Designing a nanobody against a Leptotrichiaceae CRM domain protein

This site on a CRM domain-containing protein from Leptotrichiaceae asks a binder to satisfy several kinds of chemistry at once. A largely polar, partly acidic helix lies beside aromatic strand residues and a scattering of lysines and arginines. Covering such a surface means taking water away from polar groups, a cost that packing, hydrogen bonds and salt bridges have to repay.

The target sequence is: MNSKERNFLRKRAHGLEPVVRVGKEGLTDMVIESIKSYIEKNELMKVKLLQNSLEDVNIELINEIETKAKCFFVGSVGKVMIFFKEKRDKNKLGEITKEFIEFKKKWREINE

The starting nanobody is: EVQLVESGGGLVQAGGSLRLSCVASGITIKDRKMAWYRQPPGNERDWVATIEDDETYYADSVKGRFTVSRDNAKNTLYLQMNSLEPEDTATYYCWDFDEMIWGQGTLVTVSS

A model of the two together, with the target as the first chain:
């Protein structure tokens, strides 16, 4: 995923509310399962690191979420991280995956 | 199909060095976000290093000793491991963030 694709998804995430929060206990199995379940259905989400967390957003936390919840980090604003999971079953595409596919297609046409 | 194949593992004495390779097929690794993870015997997989574009990131336990790099011409990701310690004993895995796939792993054993 290139920077323009990430920027498109970050802009699309504008106005979404965080749906999963990470507190002082960190990435528990319950937190990971909540992220995995939500993003599989909804494709794009915000995850918030609560004020009582001992760490700020960092690459180890981001990579752990990505590998355990099988999603892709597209950006962060303060303690809010944004993740995306593209639907791969063409018969079950959500609205965000459809928009993303159109964006990639339009971008390719402009640069050909 | 996309495949990642790790190699270069083996038995090495403490203080020694090894270079691991991850050969990719079905994708072009240039500019992709990729990582090395390791699984010590009887433990979960731990993050080791990430590369995205020309930026590299390391776990605290390996900083200054390990270096991640890639050779775009050979479509290969590398992990140079120096000053190896017995606690570095693990199966090392390559991960691609876009395809969300693991390689099969390569075993590194560090003896005292």
């Amino acid at each position: 995923m290139n920077s323009k694709e990430r920027n498109f998804l970050r802009k699309r995430a504008h106005g979404l509310e965080p749906v999963v929060r990470v507190g002082k206990e960190g990435l528990t199995d319950m937190v990971i399962e909540s992220i995995k379940s939500y993003i599989e259905k909804n494709e794009l989400m915000k995850v918030k690191l609560l004020q009582n967390s001992l760490e700020d957003v960092n690459i180890e936390l981001i990579n752990e979420i990505e590998t355990k919840a099988k999603c892709f980090f597209v950006g962060s604003v303060g303690k809010v991280m944004i993740f995306f999971k593209e639907k791969r079953d063409k018969n079950k595409l959500g609205e965000i995956t459809k928009e993303f596919i159109e964006f990639k297609k339009k971008w390719r046409e402009i640069n050909e | 199909e996309v495949q990642l194949v790790e190699s270069g593992g083996g038995l090495v004495q403490a203080g020694g060095s090894l270079r691991l390779s991850c050969v990719a097929s079905g994708i072009t690794i240039k500019d992709r976000k990729m990582a090395w993870y390791r699984q010590p015997p009887g433990n979960e997989r731990d993050w080791v290093a990430t590369i995205e574009d020309d930026e590299t990131y390391y776990a605290d336990s390996v900083k200054g000793r390990f270096t991640v790099s890639r050779d775009n011409a050979k479509n290969t990701l590398y992990l140079q491991m120096n000053s190896l310690e017995p606690e570095d004993t693990a199966t090392y895995y390559c991960w691609d963030f876009d395809e969300m796939i693991w390689g099969q792993g390569t075993l590194v054993t560090v003896s005292s």

Nothing here is measured; both structures and outcomes are computed predictions. Numbering is sequential along each chain and follows no antibody scheme. Each mutant is made from, and compared with, the best design so far, which I call the reference.

At the start, the binder lays Y37, W47, T50, Y57, W95 and W102 against the target helix between I59 and T67. Binder K33, E52 and E99 form salt bridges with target E66, R6 and R88, respectively. From CDR3, F97 and D98 reach target F72, while M100 rests on target K70 and C71.

Taken as a whole, the K30S, D98F, M100F mutant is predicted to bind about as tightly as the reference, which stays. Binder position 30 has no lasting contact either way. F98 packs against target R88 but gives up the aspartate's contact with F72 and its hydrogen bonds to M1 and R88. Binder F100 extends the methionine's packing to target K85, while hydrogen bonds to target N63 disappear elsewhere. Gains and losses may cancel.

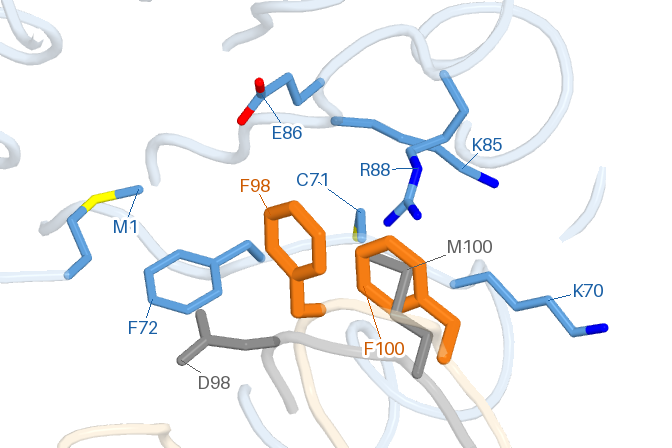
M100F and D98F near target K70, C71, K85 and R88, with old side chains gray, new ones orange and target residues blue. The close-ups each come from a single predicted structure, whose polar contacts are dashed; some don't hold up in repeat predictions, and the text doesn't count them.

The D98R, M100Y mutant comes out as affinity-enhancing in the prediction and becomes the reference. The tyrosine covers target K70, C71 and K85, and a flat ring suits the long aliphatic stems of lysines. Binder R98 keeps the backbone hydrogen bond to target R88 but brings a positive charge close to target K104. I suspect the tyrosine supplies the gain, though the two changes are not separated.

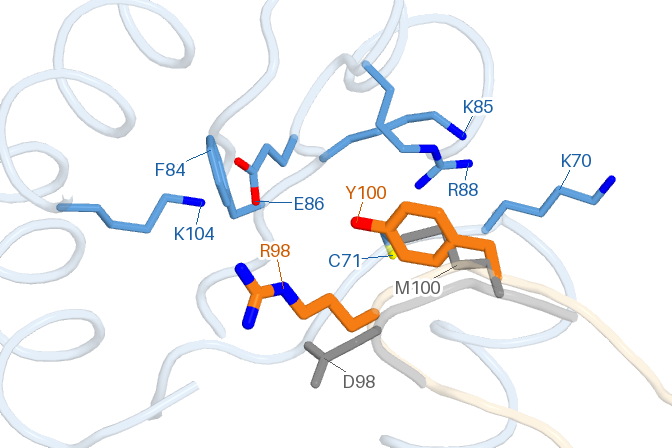
M100Y and D98R beside target K70, C71, K85, R88 and K104.

In CDR2 and CDR3, T50N and Y100Q together weaken predicted binding. The asparagine preserves the threonine's hydrogen bond to target N63. The glutamine still touches target K70 and bonds to its backbone, but lets go of C71 and K85, so a polar contact may be poor payment for the ring's packing. Binder Y37 also loses its hydrogen bond to target N63, and binder E44 its salt bridge with target K68.

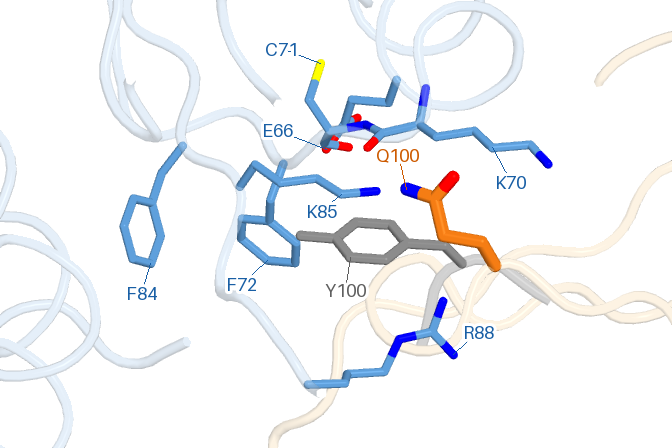
Y100Q beside target K70, C71 and K85.

E52S, W95Q and R98Y are expected to make the nanobody a far looser binder than the reference. The mutant cannot be placed reliably on the target, so I can only reason from what is removed. Serine cannot replace the salt bridge to target R6, and glutamine lacks the broad indole that covers target T67. The effect of replacing binder R98, near target R88 and K104, cannot be disentangled from these.

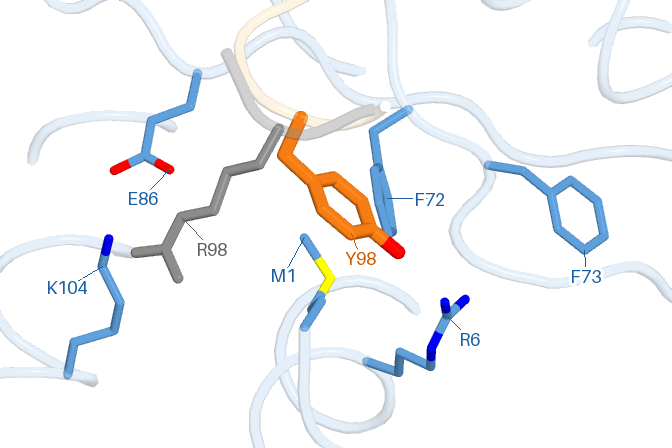
R98Y laid onto the reference pose, near target M1, F72, E86 and K104.

Y100N leaves the binder's modelled hold on the target far looser, with no dependable binding geometry. This single change does isolate the position. Asparagine is short and polar, and probably cannot span target K70, C71 and K85 as the tyrosine does.

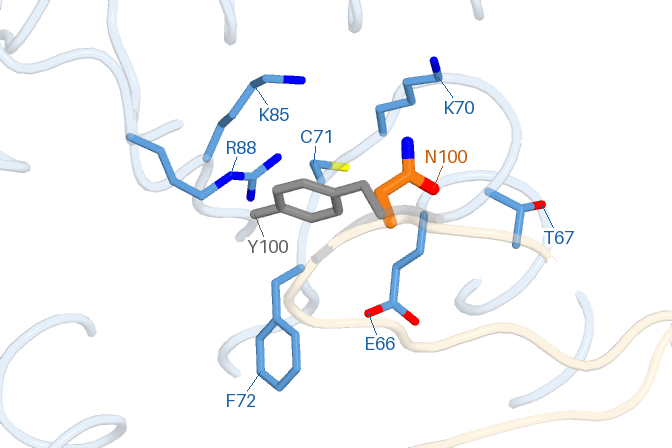
Y100N laid onto the reference pose, beside target K70, C71 and K85.

The D53Y, F97A, R98I mutant may well bind more tightly, according to the prediction, and all three changes carry forward. In CDR2, Y53 reaches target M1 and N2, where the aspartate had no stable partner. A97 keeps contact with target F72 but releases N63 and E66, and binder W95 now touches E66. I98 also packs against target F72, retains the backbone bond to R88 and removes the charge beside K104. Binder E52 gains a hydrogen bond to the backbone of target M1. Any of these could help, and the gain comes despite losing the same Y37 and E44 interactions as the T50N, Y100Q mutant.

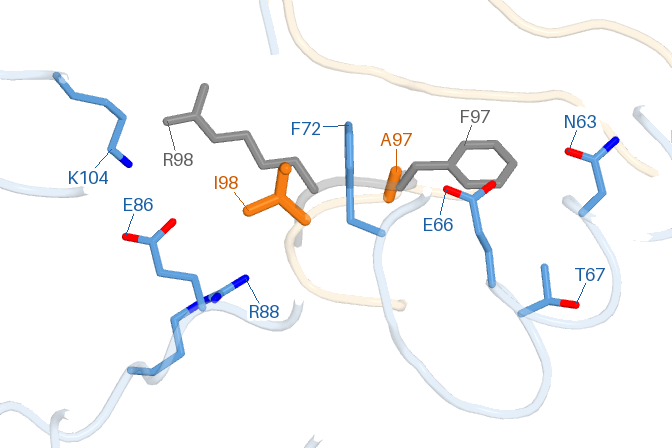
R98I and F97A among target N63, E66, F72, R88 and K104.

R32E, a charge reversal in CDR1, is computed to be affinity-enhancing and gives the new reference. The contacts do not explain it. Neither side chain steadily touches the target, and the binder loses packing from Y57 and I98 as well as the salt bridge from E99 to target R88. A longer-range attraction to this basic target is possible, but that is conjecture.

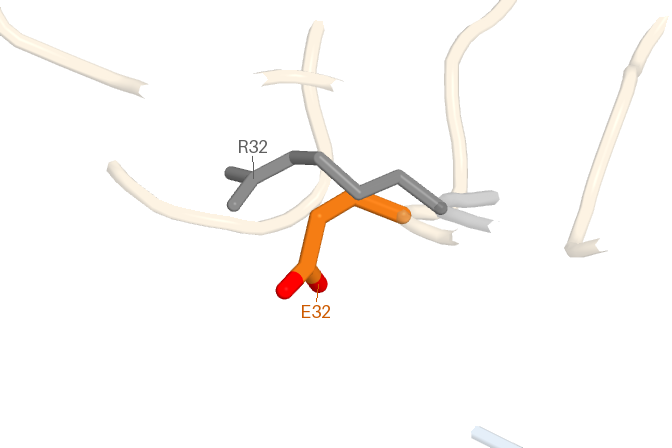
R32E, with no target residue close enough to draw.

Within CDR3, I98Q and Y100F weaken the modelled binding. In the current reference, binder Y100 also hydrogen-bonds to the backbone of target F72. Phenylalanine, lacking the hydroxyl, loses that bond and the contact with target K85. Q98 makes a backbone hydrogen bond to target R88, which the isoleucine now only grazes, and the E99 salt bridge returns. That these gains fall short suggests the hydroxyl matters, although the glutamine may share the cost.

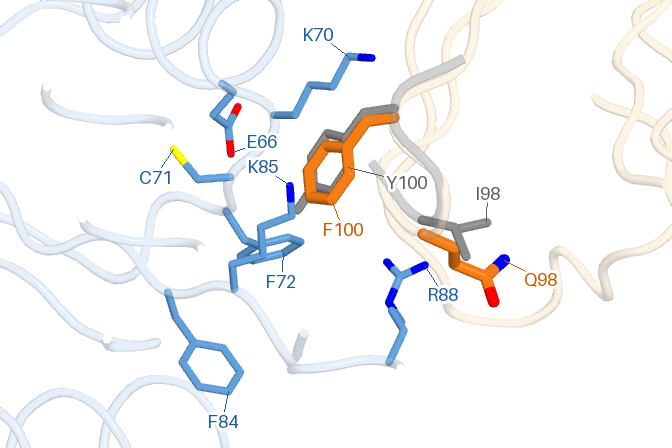
Y100F and I98Q near target K70, C71, F72, K85 and R88.

W95F with Y100G likely makes a far looser binder, and the prediction settles on no clear arrangement. Phenylalanine offers target E66 and T67 less surface than tryptophan. Glycine removes the whole side chain lying against target K70, C71 and K85, and may also make CDR3 more flexible.

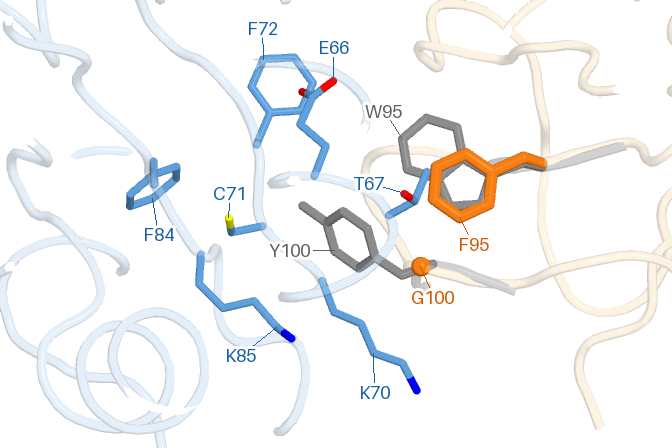
Y100G and W95F laid onto the reference pose, near target E66, T67, K70 and K85.

E52D, E99M and Y100Q leave the predicted hold far looser. The shorter D52 keeps the salt bridge to target R6 but no longer reaches M1, and M99 packs against target R88, which the glutamate scarcely meets. Q100 bonds to the backbones of target E66 and C71, yet loses the F72 bond and packs only against K70. Several contacts appear elsewhere too, so new contacts alone are a poor guide to the outcome.

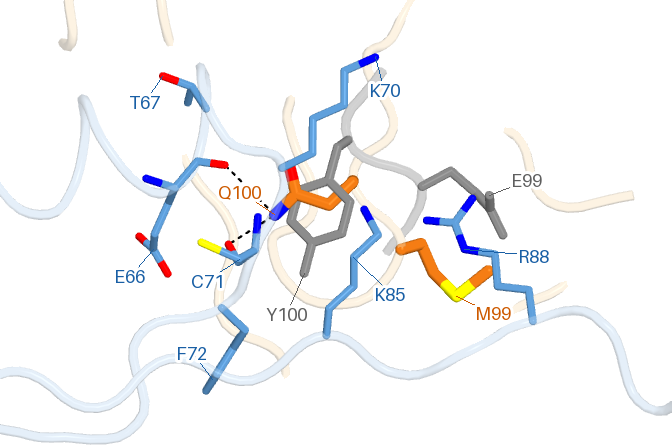
Y100Q and E99M beside target E66, K70, C71 and R88.

Taken together, K33R, E99S and Y100K are predicted to bind far less tightly, without a trustworthy placement. Lysine at 100 would put a positive charge between target K70 and K85. Binder K33 pairs with target E66 but also sits near R6, where a bulkier cation may fit badly, and E99S removes an acid from the vicinity of target R88.

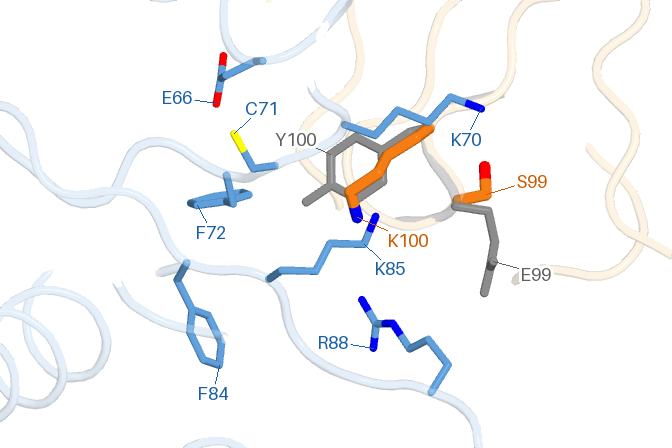
Y100K and E99S laid onto the reference pose, near target K70, K85 and R88.

I98W classifies as roughly affinity-neutral in the prediction, so the reference keeps its isoleucine. Where that residue just brushes target R88, tryptophan makes a backbone hydrogen bond to it and packs against the target's M1, F72, F84, E86 and F100. Binder W47 and Y53 gain contacts too. However, binder K33 leaves target F72, and E52 loses its bond to target M1, so the large ring may win its place at its neighbours' expense.

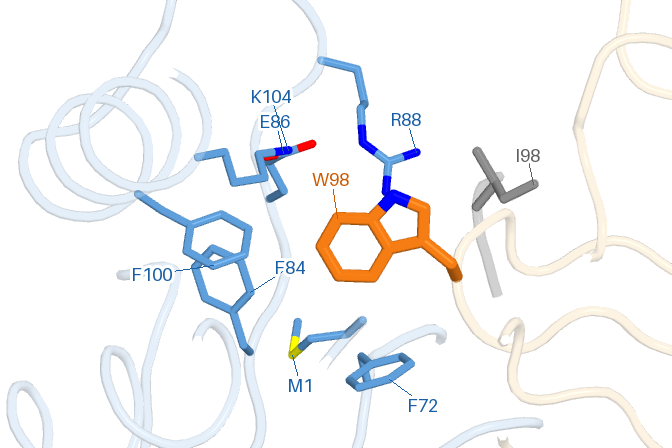
I98W among target M1, F72, F84, E86, R88 and F100.

In CDR1 and CDR2, K33R and E52M greatly weaken predicted binding and leave the complex poorly defined. Methionine cannot pair with target R6 as the glutamate does, and the new arginine could then face R6 without a compensating acid. Binder Y100 is untouched here, so the tyrosine alone appears insufficient.

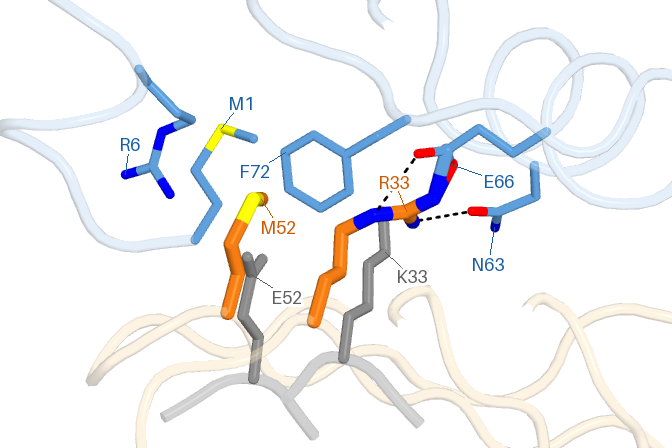
K33R and E52M near target M1, R6, E66 and F72.

K33H and W95S should, by the prediction, make a far looser binder, again with no reliable geometry. Histidine is shorter than lysine and mostly neutral, a poor partner for target E66, while serine gives up the indole's packing against E66 and T67. Both changes plausibly undermine the grip on the same turn of helix.

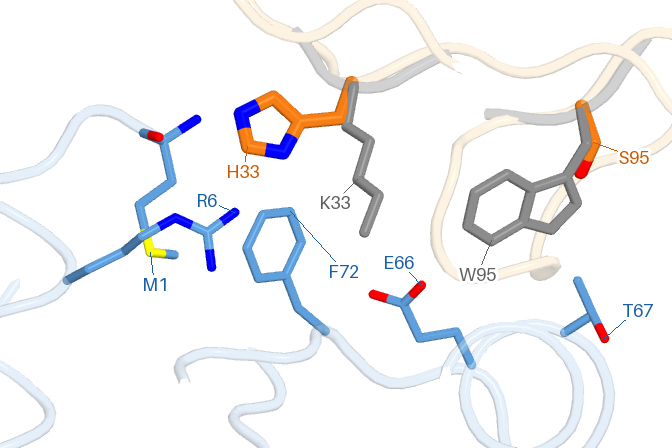
K33H and W95S laid onto the reference pose, near target E66, T67 and F72.

A97F, I98Y and Y100M leave the computed hold far looser, and the new contacts cannot be read with confidence. Phenylalanine and methionine are both accommodated in the starting design, so context seems to matter. Adjacent rings at 97 and 98 may crowd target F72, just as methionine gives up the tyrosine's hydrogen bond to that residue's backbone.

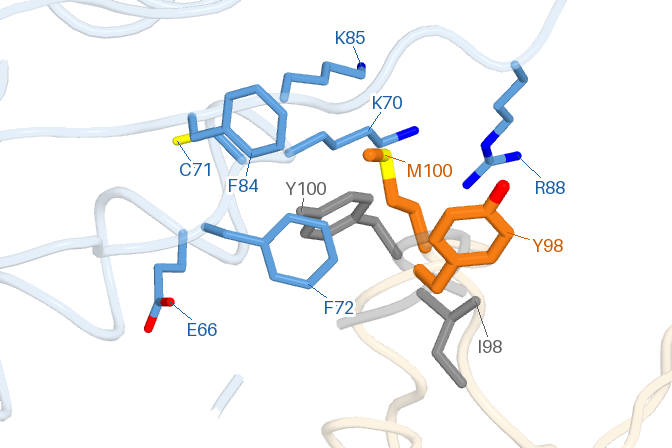
Y100M and I98Y near target K70, F72, K85 and R88.

The E32D, E99D, Y100K mutant is expected to bind far less tightly than the reference and finds no convincing position on the target. Both acid changes conserve charge at positions with little or no contact. The likelier cause, though not isolated, is trading the tyrosine for a cation beside target K70 and K85.

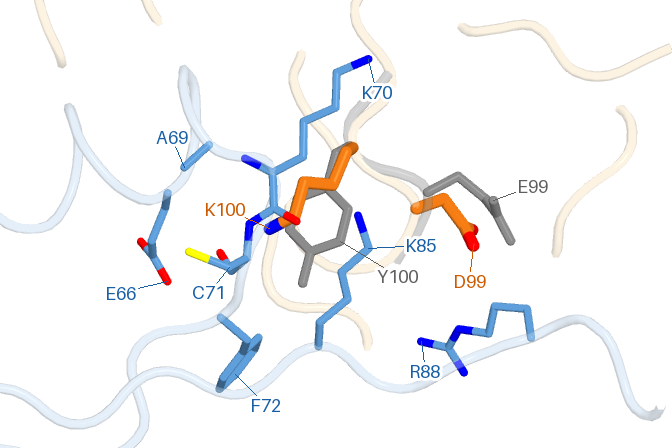
Y100K and E99D laid onto the reference pose, beside target K70, C71, K85 and R88.

The best design overall is the reference established by R32E, which differs from the start by R32E, D53Y, F97A, D98I and M100Y. It is predicted to bind far better than the starting nanobody, with moderate confidence in the modelled interface.

Its sequence is: EVQLVESGGGLVQAGGSLRLSCVASGITIKDEKMAWYRQPPGNERDWVATIEYDETYYADSVKGRFTVSRDNAKNTLYLQMNSLEPEDTATYYCWDAIEYIWGQGTLVTVSS

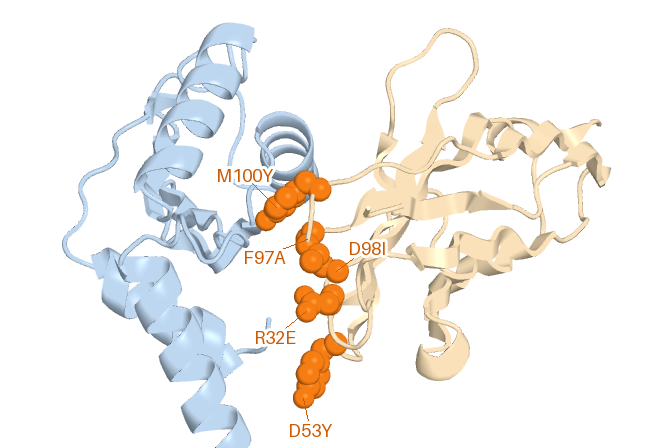
The final complex, with the target pale blue, the binder pale orange and side chains that differ from the start as orange spheres.

The predictions most clearly favor tyrosine at binder position 100, with its ring across target K70, C71 and K85 and a hydrogen bond to the F72 backbone. They also favor keeping tryptophan at 95 against target E66 and T67, lysine at 33 for target E66, and glutamate at 52 for target R6 and M1, although these positions are only changed in combination. The framework aromatics Y37, W47 and W102, never varied, cover the rest of the helical contact.

Around that core, the favored binder combines a small residue at 97, an uncharged hydrophobic one at 98 and tyrosine at 53, with glutamate preferred to arginine at 32. Extra bulk at 98 brings no clear predicted gain. The things to avoid are a small, amide-bearing or positive residue at 100, a smaller side chain at 95, and disturbing the salt-bridging residues at 33 and 52.